The target is a type III toxin-antitoxin system toxin of the ToxN/AbiQ family, from Clostridia.

Target sequence: MKFDKVQFVYIDIKYLEYLHEIEPEIYFDKNDPNYKLKPHLGILLNNDGREYVIPLTSGKDKHKDWADVTASWYRIYEVIDITEDPVKSDDVIVEIKNQDILKKIDKDKRKDYRQRVLSVLDLRKMFPVDESVYQKVKFDISSSMSRSDNQRTFLMIKEYNFLTEIADEIEKKATKIYDKQISKNKVLKYHCDYRKLEKAFDEYKGKCLLGTDIT

Starting minibinder: STRAERENDYALVQAMLLIAHMYGLRRGAREARRIGEIEDVEEKLEAQIALAEYLMREHAKDGDDDARDFRRYLRDWRARVRERLERLRRQ

Backbone model:
Amino acid sequence: MKFDKVQFVYIDIKYLEYLHEIEPEIYFDKNDPNYKLKPHLGILLNNDGREYVIPLTSGKDKHKDWADVTASWYRIYEVIDITEDPVKSDDVIVEIKNQDILKKIDKDKRKDYRQRVLSVLDLRKMFPVDESVYQKVKFDISSSMSRSDNQRTFLMIKEYNFLTEIADEIEKKATKIYDKQISKNKVLKYHCDYRKLEKAFDEYKGKCLLGTDIT
Amino acid sequence: STRAERENDYALVQAMLLIAHMYGLRRGAREARRIGEIEDVEEKLEAQIALAEYLMREHAKDGDDDARDFRRYLRDWRARVRERLERLRRQ
Repeated sequence: MKFDKVQFVYIDIKYLEYLHEIEPEIYFDKNDPNYKLKPHLGILLNNDGREYVIPLTSGKDKHKDWADVTASWYRIYEVIDITEDPVKSDDVIVEIKNQDILKKIDKDKRKDYRQRVLSVLDLRKMFPVDESVYQKVKFDISSSMSRSDNQRTFLMIKEYNFLTEIADEIEKKATKIYDKQISKNKVLKYHCDYRKLEKAFDEYKGKCLLGTDIT
Repeated sequence: STRAERENDYALVQAMLLIAHMYGLRRGAREARRIGEIEDVEEKLEAQIALAEYLMREHAKDGDDDARDFRRYLRDWRARVRERLERLRRQ
């Protein structure tokens, strides 16, 4: 799998609902008022020319026990000084374990530095898309944006900065996850069933075409 | 990498534009838009540094949590842009 362009997209809510009914590992909550504002990282092309996206999940307390990097996910984070930078009660704050990060901090100041987890990129949850079911996220800035909208946009910009630096690694890991499932014909716990979702996508697309051309 | 640098340049310009708009810094917003149109890499990097420094100074007047978060972000990216500019000048 390879990125055509590293970008965030919003996914059509009807498509997410359809996929969730088939694959519960895909997040969908009809009661979430902000659901349509959930970004996905894409677009990755596989060897068959299928397009995939990978969901971002907001950092939660459970993610405090996760590694920063595994075969299956990335914790997306920023390095903060807790004596200088604002920390909110719902921020996900963890110790810095990466020695390459620590050695850039003066030894006498290291005790004050932490990682604030912004989100998690969960490669296991990737799913197929095309242009009919996603909208490109543009960081459009206008004077009419609320403070909340600006904070959300700034968070997405920070996440984008992080993800663009590791895009090649994301491609390699997404490829390994996909190819392993196909070759082993086995769906591991917490993974989407990619072949099932590809069939579901093709059926969804066929229904949309037949909806204009009844047979 | 060139892909990562191009995508982060776009994102940095948008972040600076957002910050300028939030604090009513019309001069900063105009400069952010101008930087987005610069083709020469060295000139673009120099302008990014100058705008980041300008925005950080204007935020020094504001003690709110968002202003502190923005200053940390700008400081970190200014450091990265300075490293890129130094590498470019050694070639």

All structures and binding outcomes here are computed predictions, with no affinity measurements behind them.

Q: In the starting template, binder D64 forms a salt bridge with target R147, F70 rests on target F154, and Y73 lies against target F154 and K158 while hydrogen-bonding to N161. What does D64->N/F70->Y/Y73->F do?

A: It is predicted to be deleterious. The rings keep their packing, but the salt bridge goes, as do the hydrogen bonds from binder positions 73 and 8 to N161. These polar losses probably explain the decline.

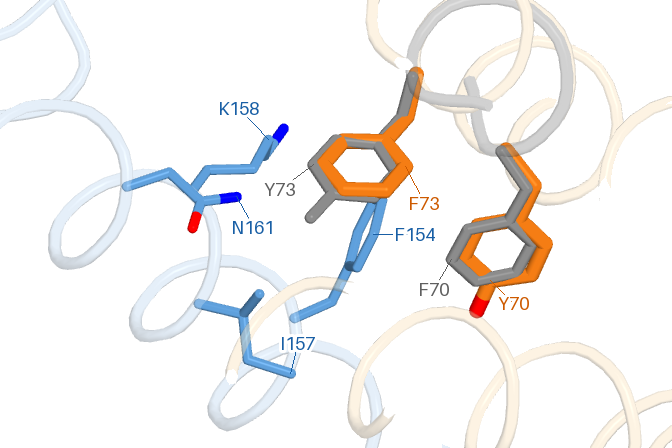
Y73->F and F70->Y near target F154, K158 and N161, with old side chains gray, new ones orange and target residues blue. Here and below, any dashes link polar atoms that lie close in one sampled model; only those that persist from model to model count as bonds in the text.

Q: Binder Q14 touches target F139, and W77 packs and hydrogen-bonds with target N161. How does Q14->A/W77->Q fare?

A: This candidate is predicted to be beneficial and becomes the template. A14 still meets F139, Q77 only grazes N161, and binder Y10 gains a hydrogen bond to the F139 backbone. Less bulk may let the helices settle better, though neither mutation is tested alone.

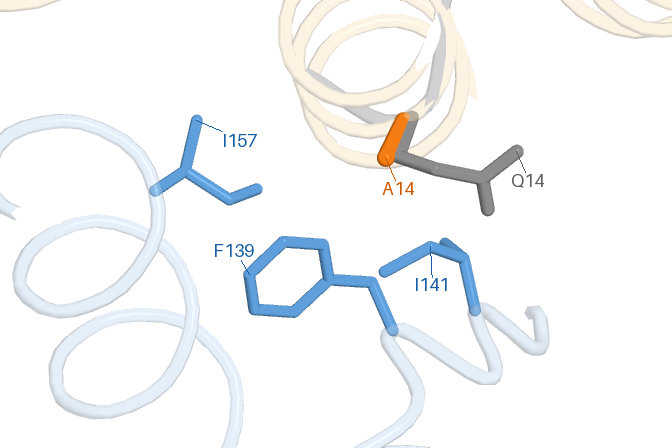
Q14->A beside target F139, I141 and I157.

Q: Binder R68 now hydrogen-bonds to the backbone of target E84, while F70 contacts target F154. What follows from R68->K/F70->W?

A: The predicted effect is deleterious. K68 lies against target P86 without the hydrogen bond, and W70 stays on F154. Lysine may lack arginine's reach, or the larger ring may fit poorly.

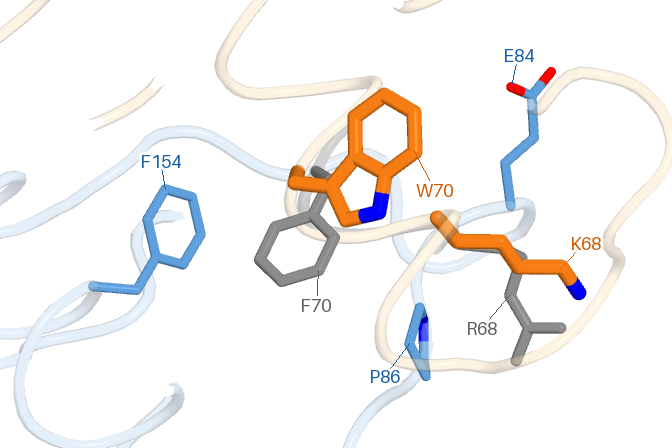
R68->K and F70->W with target E84, P86 and F154.

Q: Binder D69 bridges to target R116 and K158 but sits near the like-charged E78, and F70 meets target F154. What about D69->S/F70->W?

A: The pair is predicted to be deleterious. W70 retains F154, but S69 makes only faint contacts, and binder R72 trades target E78 and I80 for E84. Losing the aspartate's salt bridges may outweigh any relief from repulsion.

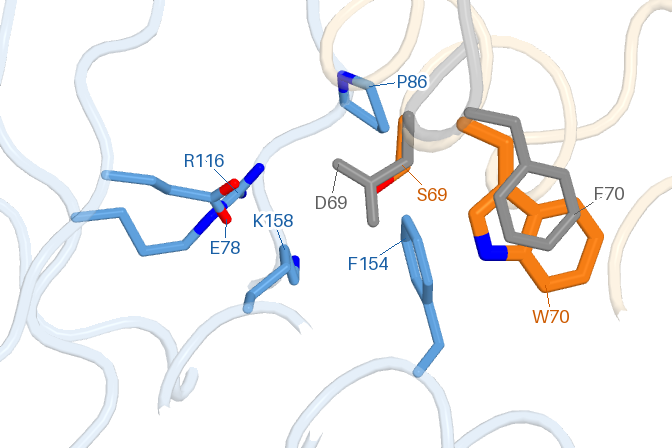
D69->S and F70->W among target E78, R116, F154 and K158.

Q: Binder F70 and Y73 share target F154, with Y73 also reaching K158 and N161. What happens with F70->W/Y73->E?

A: A strongly deleterious result is predicted, and the binder cannot be placed reliably. Other W70 candidates still dock, which suggests that swapping the Y73 ring for a charge beside F154 is the greater problem.

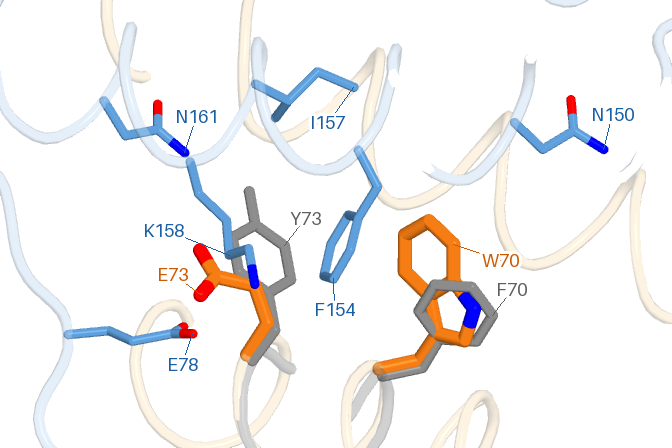
Y73->E and F70->W near target F154, I157, K158 and N161.

Q: Binder A4 brushes target T164, A11 sits against target Y160, and F70 against F154. How does A4->L/A11->G/F70->W compare?

A: It is predicted to be deleterious. L4 finds no stable partner and W70 keeps F154. G11 makes a backbone hydrogen bond to target N161, but binder E7 loses Y160 and N8 loses its bond to N161. Glycine may loosen or shift the first helix.

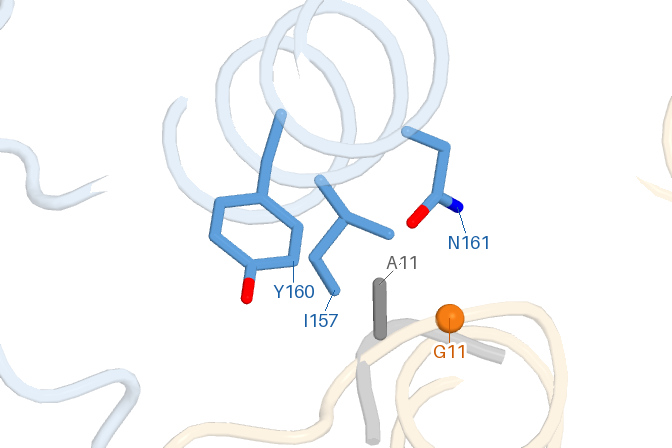
A11->G beside target I157, Y160 and N161.

Q: Binder Y10 lies on target F139 and bonds to its backbone, L17 touches target I141, and Y73 spans target F154, K158 and N161. What does Y10->R/L17->I/Y73->W do?

A: The prediction is deleterious. I17 and W73 preserve the packing, but R10 has no lasting contact, and binder positions 73 and 8 stop hydrogen-bonding to N161. Neither tyrosine's polar role seems to be replaced.

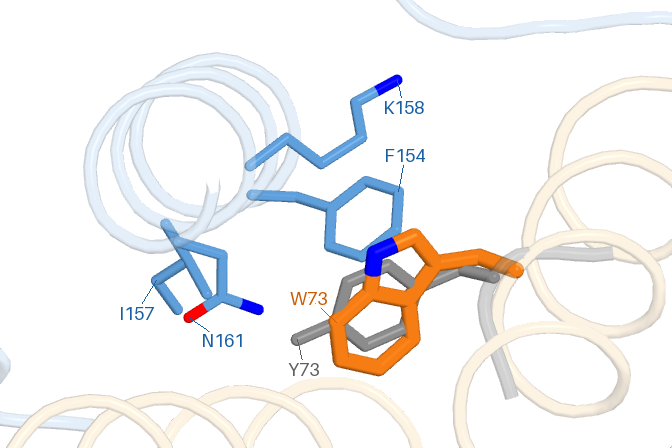
Y73->W with target F154, I157, K158 and N161.

Q: Binder Y10 holds target F139, A11 meets target Y160, and D76 skims target V79. What comes of Y10->W/A11->K/D76->M?

A: This candidate is predicted to be strongly deleterious. W10 touches F139 without the backbone bond, K11 extends across F139 and Y160, and M76 has no steady partner. Binder A14 loses F139, suggesting that the added bulk displaces the helix.

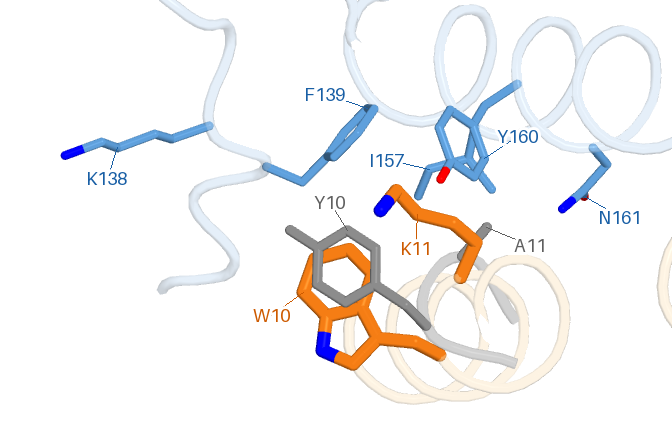
A11->K and Y10->W near target F139, I157 and Y160.

Q: Binder A14 contacts target F139, R68 bonds to the target E84 backbone, and F70 rests on F154. How does A14->V/R68->E/F70->Y fare?

A: Its predicted effect is strongly deleterious. V14 adds target I141 and I157, Y70 keeps F154, and E68 touches P86, but the backbone bonds from binder positions 10 and 68 disappear. Valine may crowd its site, and glutamate is probably unwelcome near the target's acidic E84 and D85.

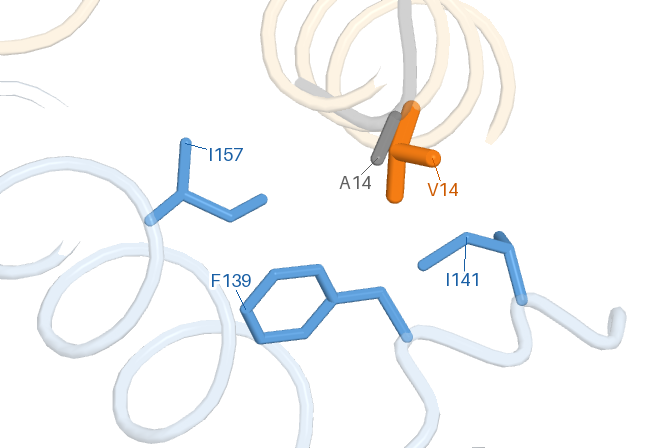
A14->V among target F139, I141 and I157.

Q: Binder Y10 packs and hydrogen-bonds with target F139, while F70 meets target F154. What if a hydroxyl is removed from one and added to the other, in Y10->F/F70->Y?

A: The exchange is predicted to be deleterious. Both rings keep their partners, but the bond to the F139 backbone vanishes. That points to the Y10 hydroxyl, although Y70 could share the cost.

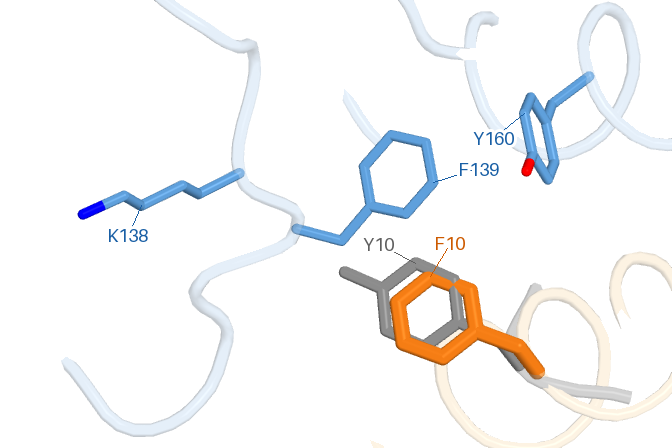
Y10->F beside target K138, F139 and Y160.

Q: Binder D64 now grazes target R147, R68 bonds to the target E84 backbone, and R72 touches target I80 and bridges to E78 and D85. What does D64->Q/R68->H/R72->I do?

A: It is predicted to be strongly deleterious. Q64 remains peripheral, H68 lies on P86, and I72 touches I80 and D85 without salt bridges. Binder D69 also loses its bridge to target K158. Removing both arginines probably leaves this acidic patch poorly matched.

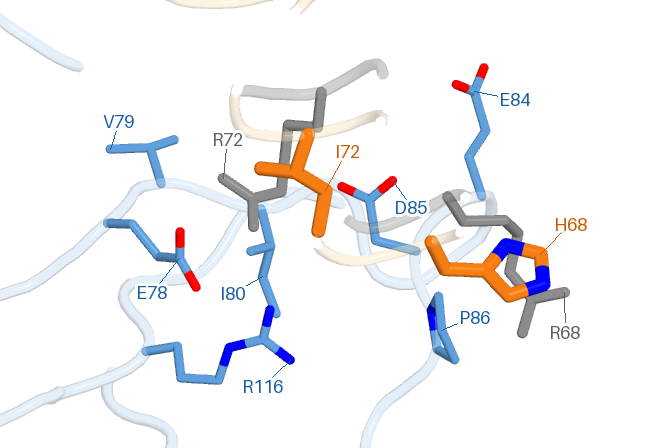
R72->I and R68->H near target E78, I80, E84, D85 and P86.

Q: Binder R3 bonds to the backbone of target D4, and Y73 engages target F154, K158 and N161. What follows from R3->Y/Y73->T?

A: A strongly deleterious outcome is predicted. Y3 touches target K5 and bonds to the V6 backbone. T73 still meets F154 and K158, but binder positions 73 and 8 lose their bonds to N161. Threonine is probably too short, and losing R3's charge may also matter.

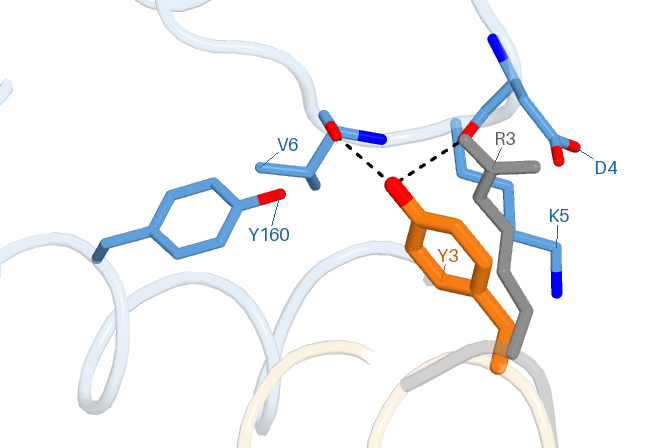
R3->Y with target D4, K5, V6 and Y160.

Q: Binder E7 contacts target Y160 and T164, N8 hydrogen-bonds to target N161, T164 and E165, and H21 lies along target I141, S142 and S143. How does E7->G/N8->H/H21->R compare?

A: It is predicted to be beneficial, and this candidate becomes the template. G7 makes little contact and R21 keeps only I141, while H8 lies across N161, T164 and E165, bonding to E165. Binder R6 and Y10 gain target D4 and K5, respectively. Removing the glutamate may let the target's N-terminus approach, but no mutation can be credited alone.

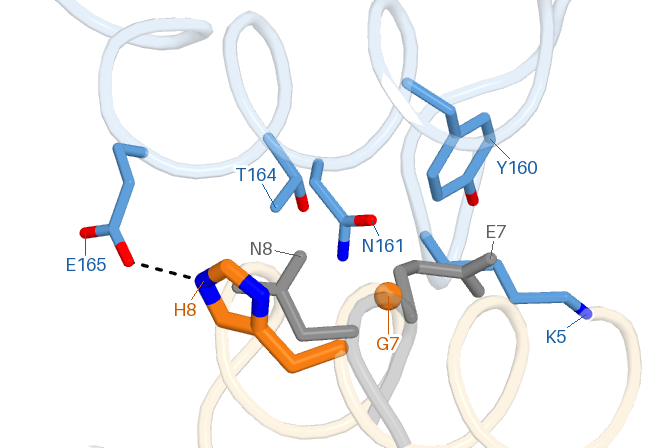
N8->H and E7->G near target K5, Y160, N161, T164 and E165.

Q: Binder D64 and D66 bridge to target R147, D66 also bonds to Q151, and R72 bridges to target E78 and D85 near the like-charged R116 and K158. What about D64->T/D66->Q/R72->H?

A: The change is predicted to be neutral, so the template stays. T64 and Q66 largely disengage, while H72 hydrogen-bonds to target D85 and the V79 backbone. These bonds and reduced repulsion may offset the lost salt bridges.

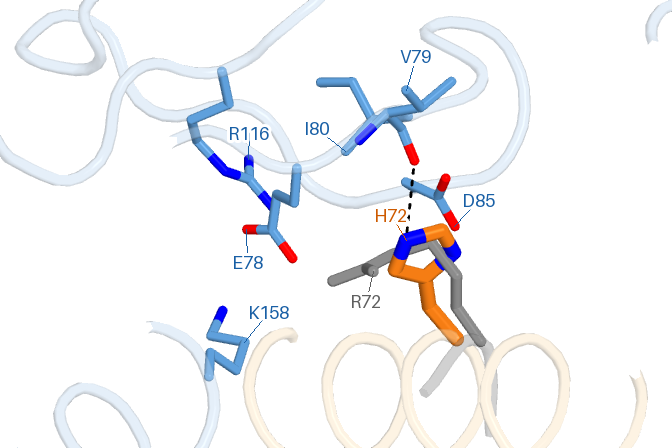
R72->H among target E78, V79, D85, R116 and K158.

Q: Binder Y10 now touches target K5, F139 and Y160, and Y73 touches target F154, K158 and N161. They hydrogen-bond to F139 and N161, respectively. What does Y10->L/Y73->Q do?

A: The pair is predicted to be strongly deleterious. L10 keeps F139 and Y160, and Q73 keeps F154 and K158, but neither retains its hydrogen bond. Both sites appear to favor a ring with a polar tip.

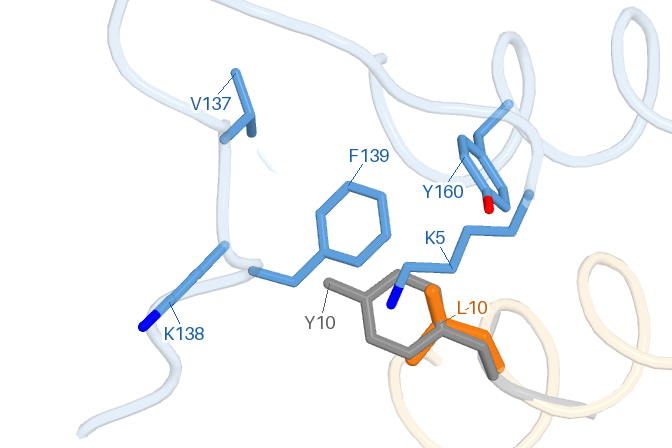
Y10->L beside target K5, F139 and Y160.

Q: Binder G7 lightly contacts target K5, Y160 and T164, A11 sits on Y160, and Y23 brushes target R147. How does G7->M/A11->Y/Y23->D fare?

A: The predicted result is strongly deleterious. M7 meets Y160, Y11 spreads over target F139, I157 and Y160, and D23 has no stable partner. Binder R3 loses target K5 and its salt bridges to D168 and E171, so the bulk may push the start of the helix away.

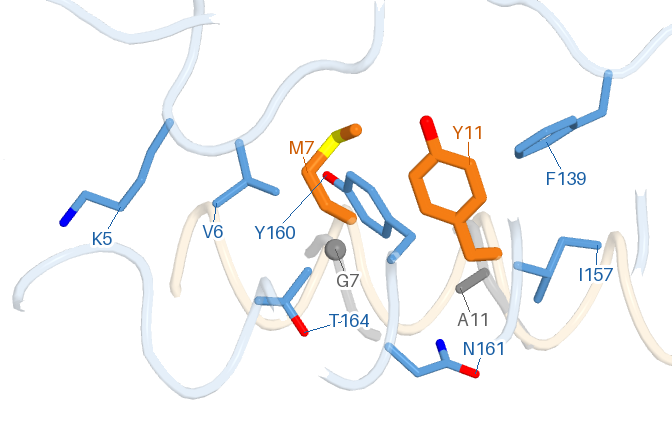
A11->Y and G7->M near target K5, F139, I157, Y160 and T164.

The best design carries E7->G/N8->H/Q14->A/H21->R/W77->Q. It has a confidently modelled interface and is predicted to bind far better than the start.

Final sequence: STRAERGHDYALVAAMLLIARMYGLRRGAREARRIGEIEDVEEKLEAQIALAEYLMREHAKDGDDDARDFRRYLRDQRARVRERLERLRRQ

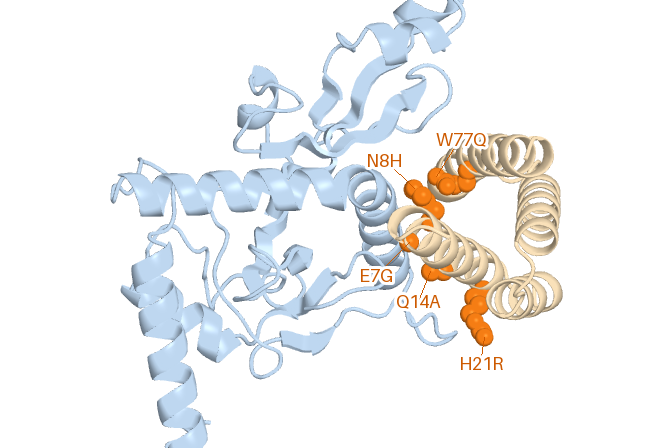
The final complex, with the target pale blue, the binder pale orange and side chains that differ from the start as orange spheres.

For this target, the predictions favor a hydrophobic center, with binder A15, L17, L18 and F70 covering target I141, F154 and I157. They favor tyrosines at binder positions 10 and 73, hydrogen-bonding to the target's F139 backbone and N161. Small residues suit binder positions 7, 11 and 14, with alanine preferred at the latter two, and H8 fits along target N161, T164 and E165.

Around that center, the favored binder has R3 facing target D168 and E171, D69 facing K158, and R68 and a polar residue at 72 facing the acidic loop. The salt bridges to target R147 appear more negotiable. Although mutations were always tested in groups, the predictions argue against replacing either tyrosine, adding bulk at 11 or 14, enlarging F70 or removing both R68 and R72.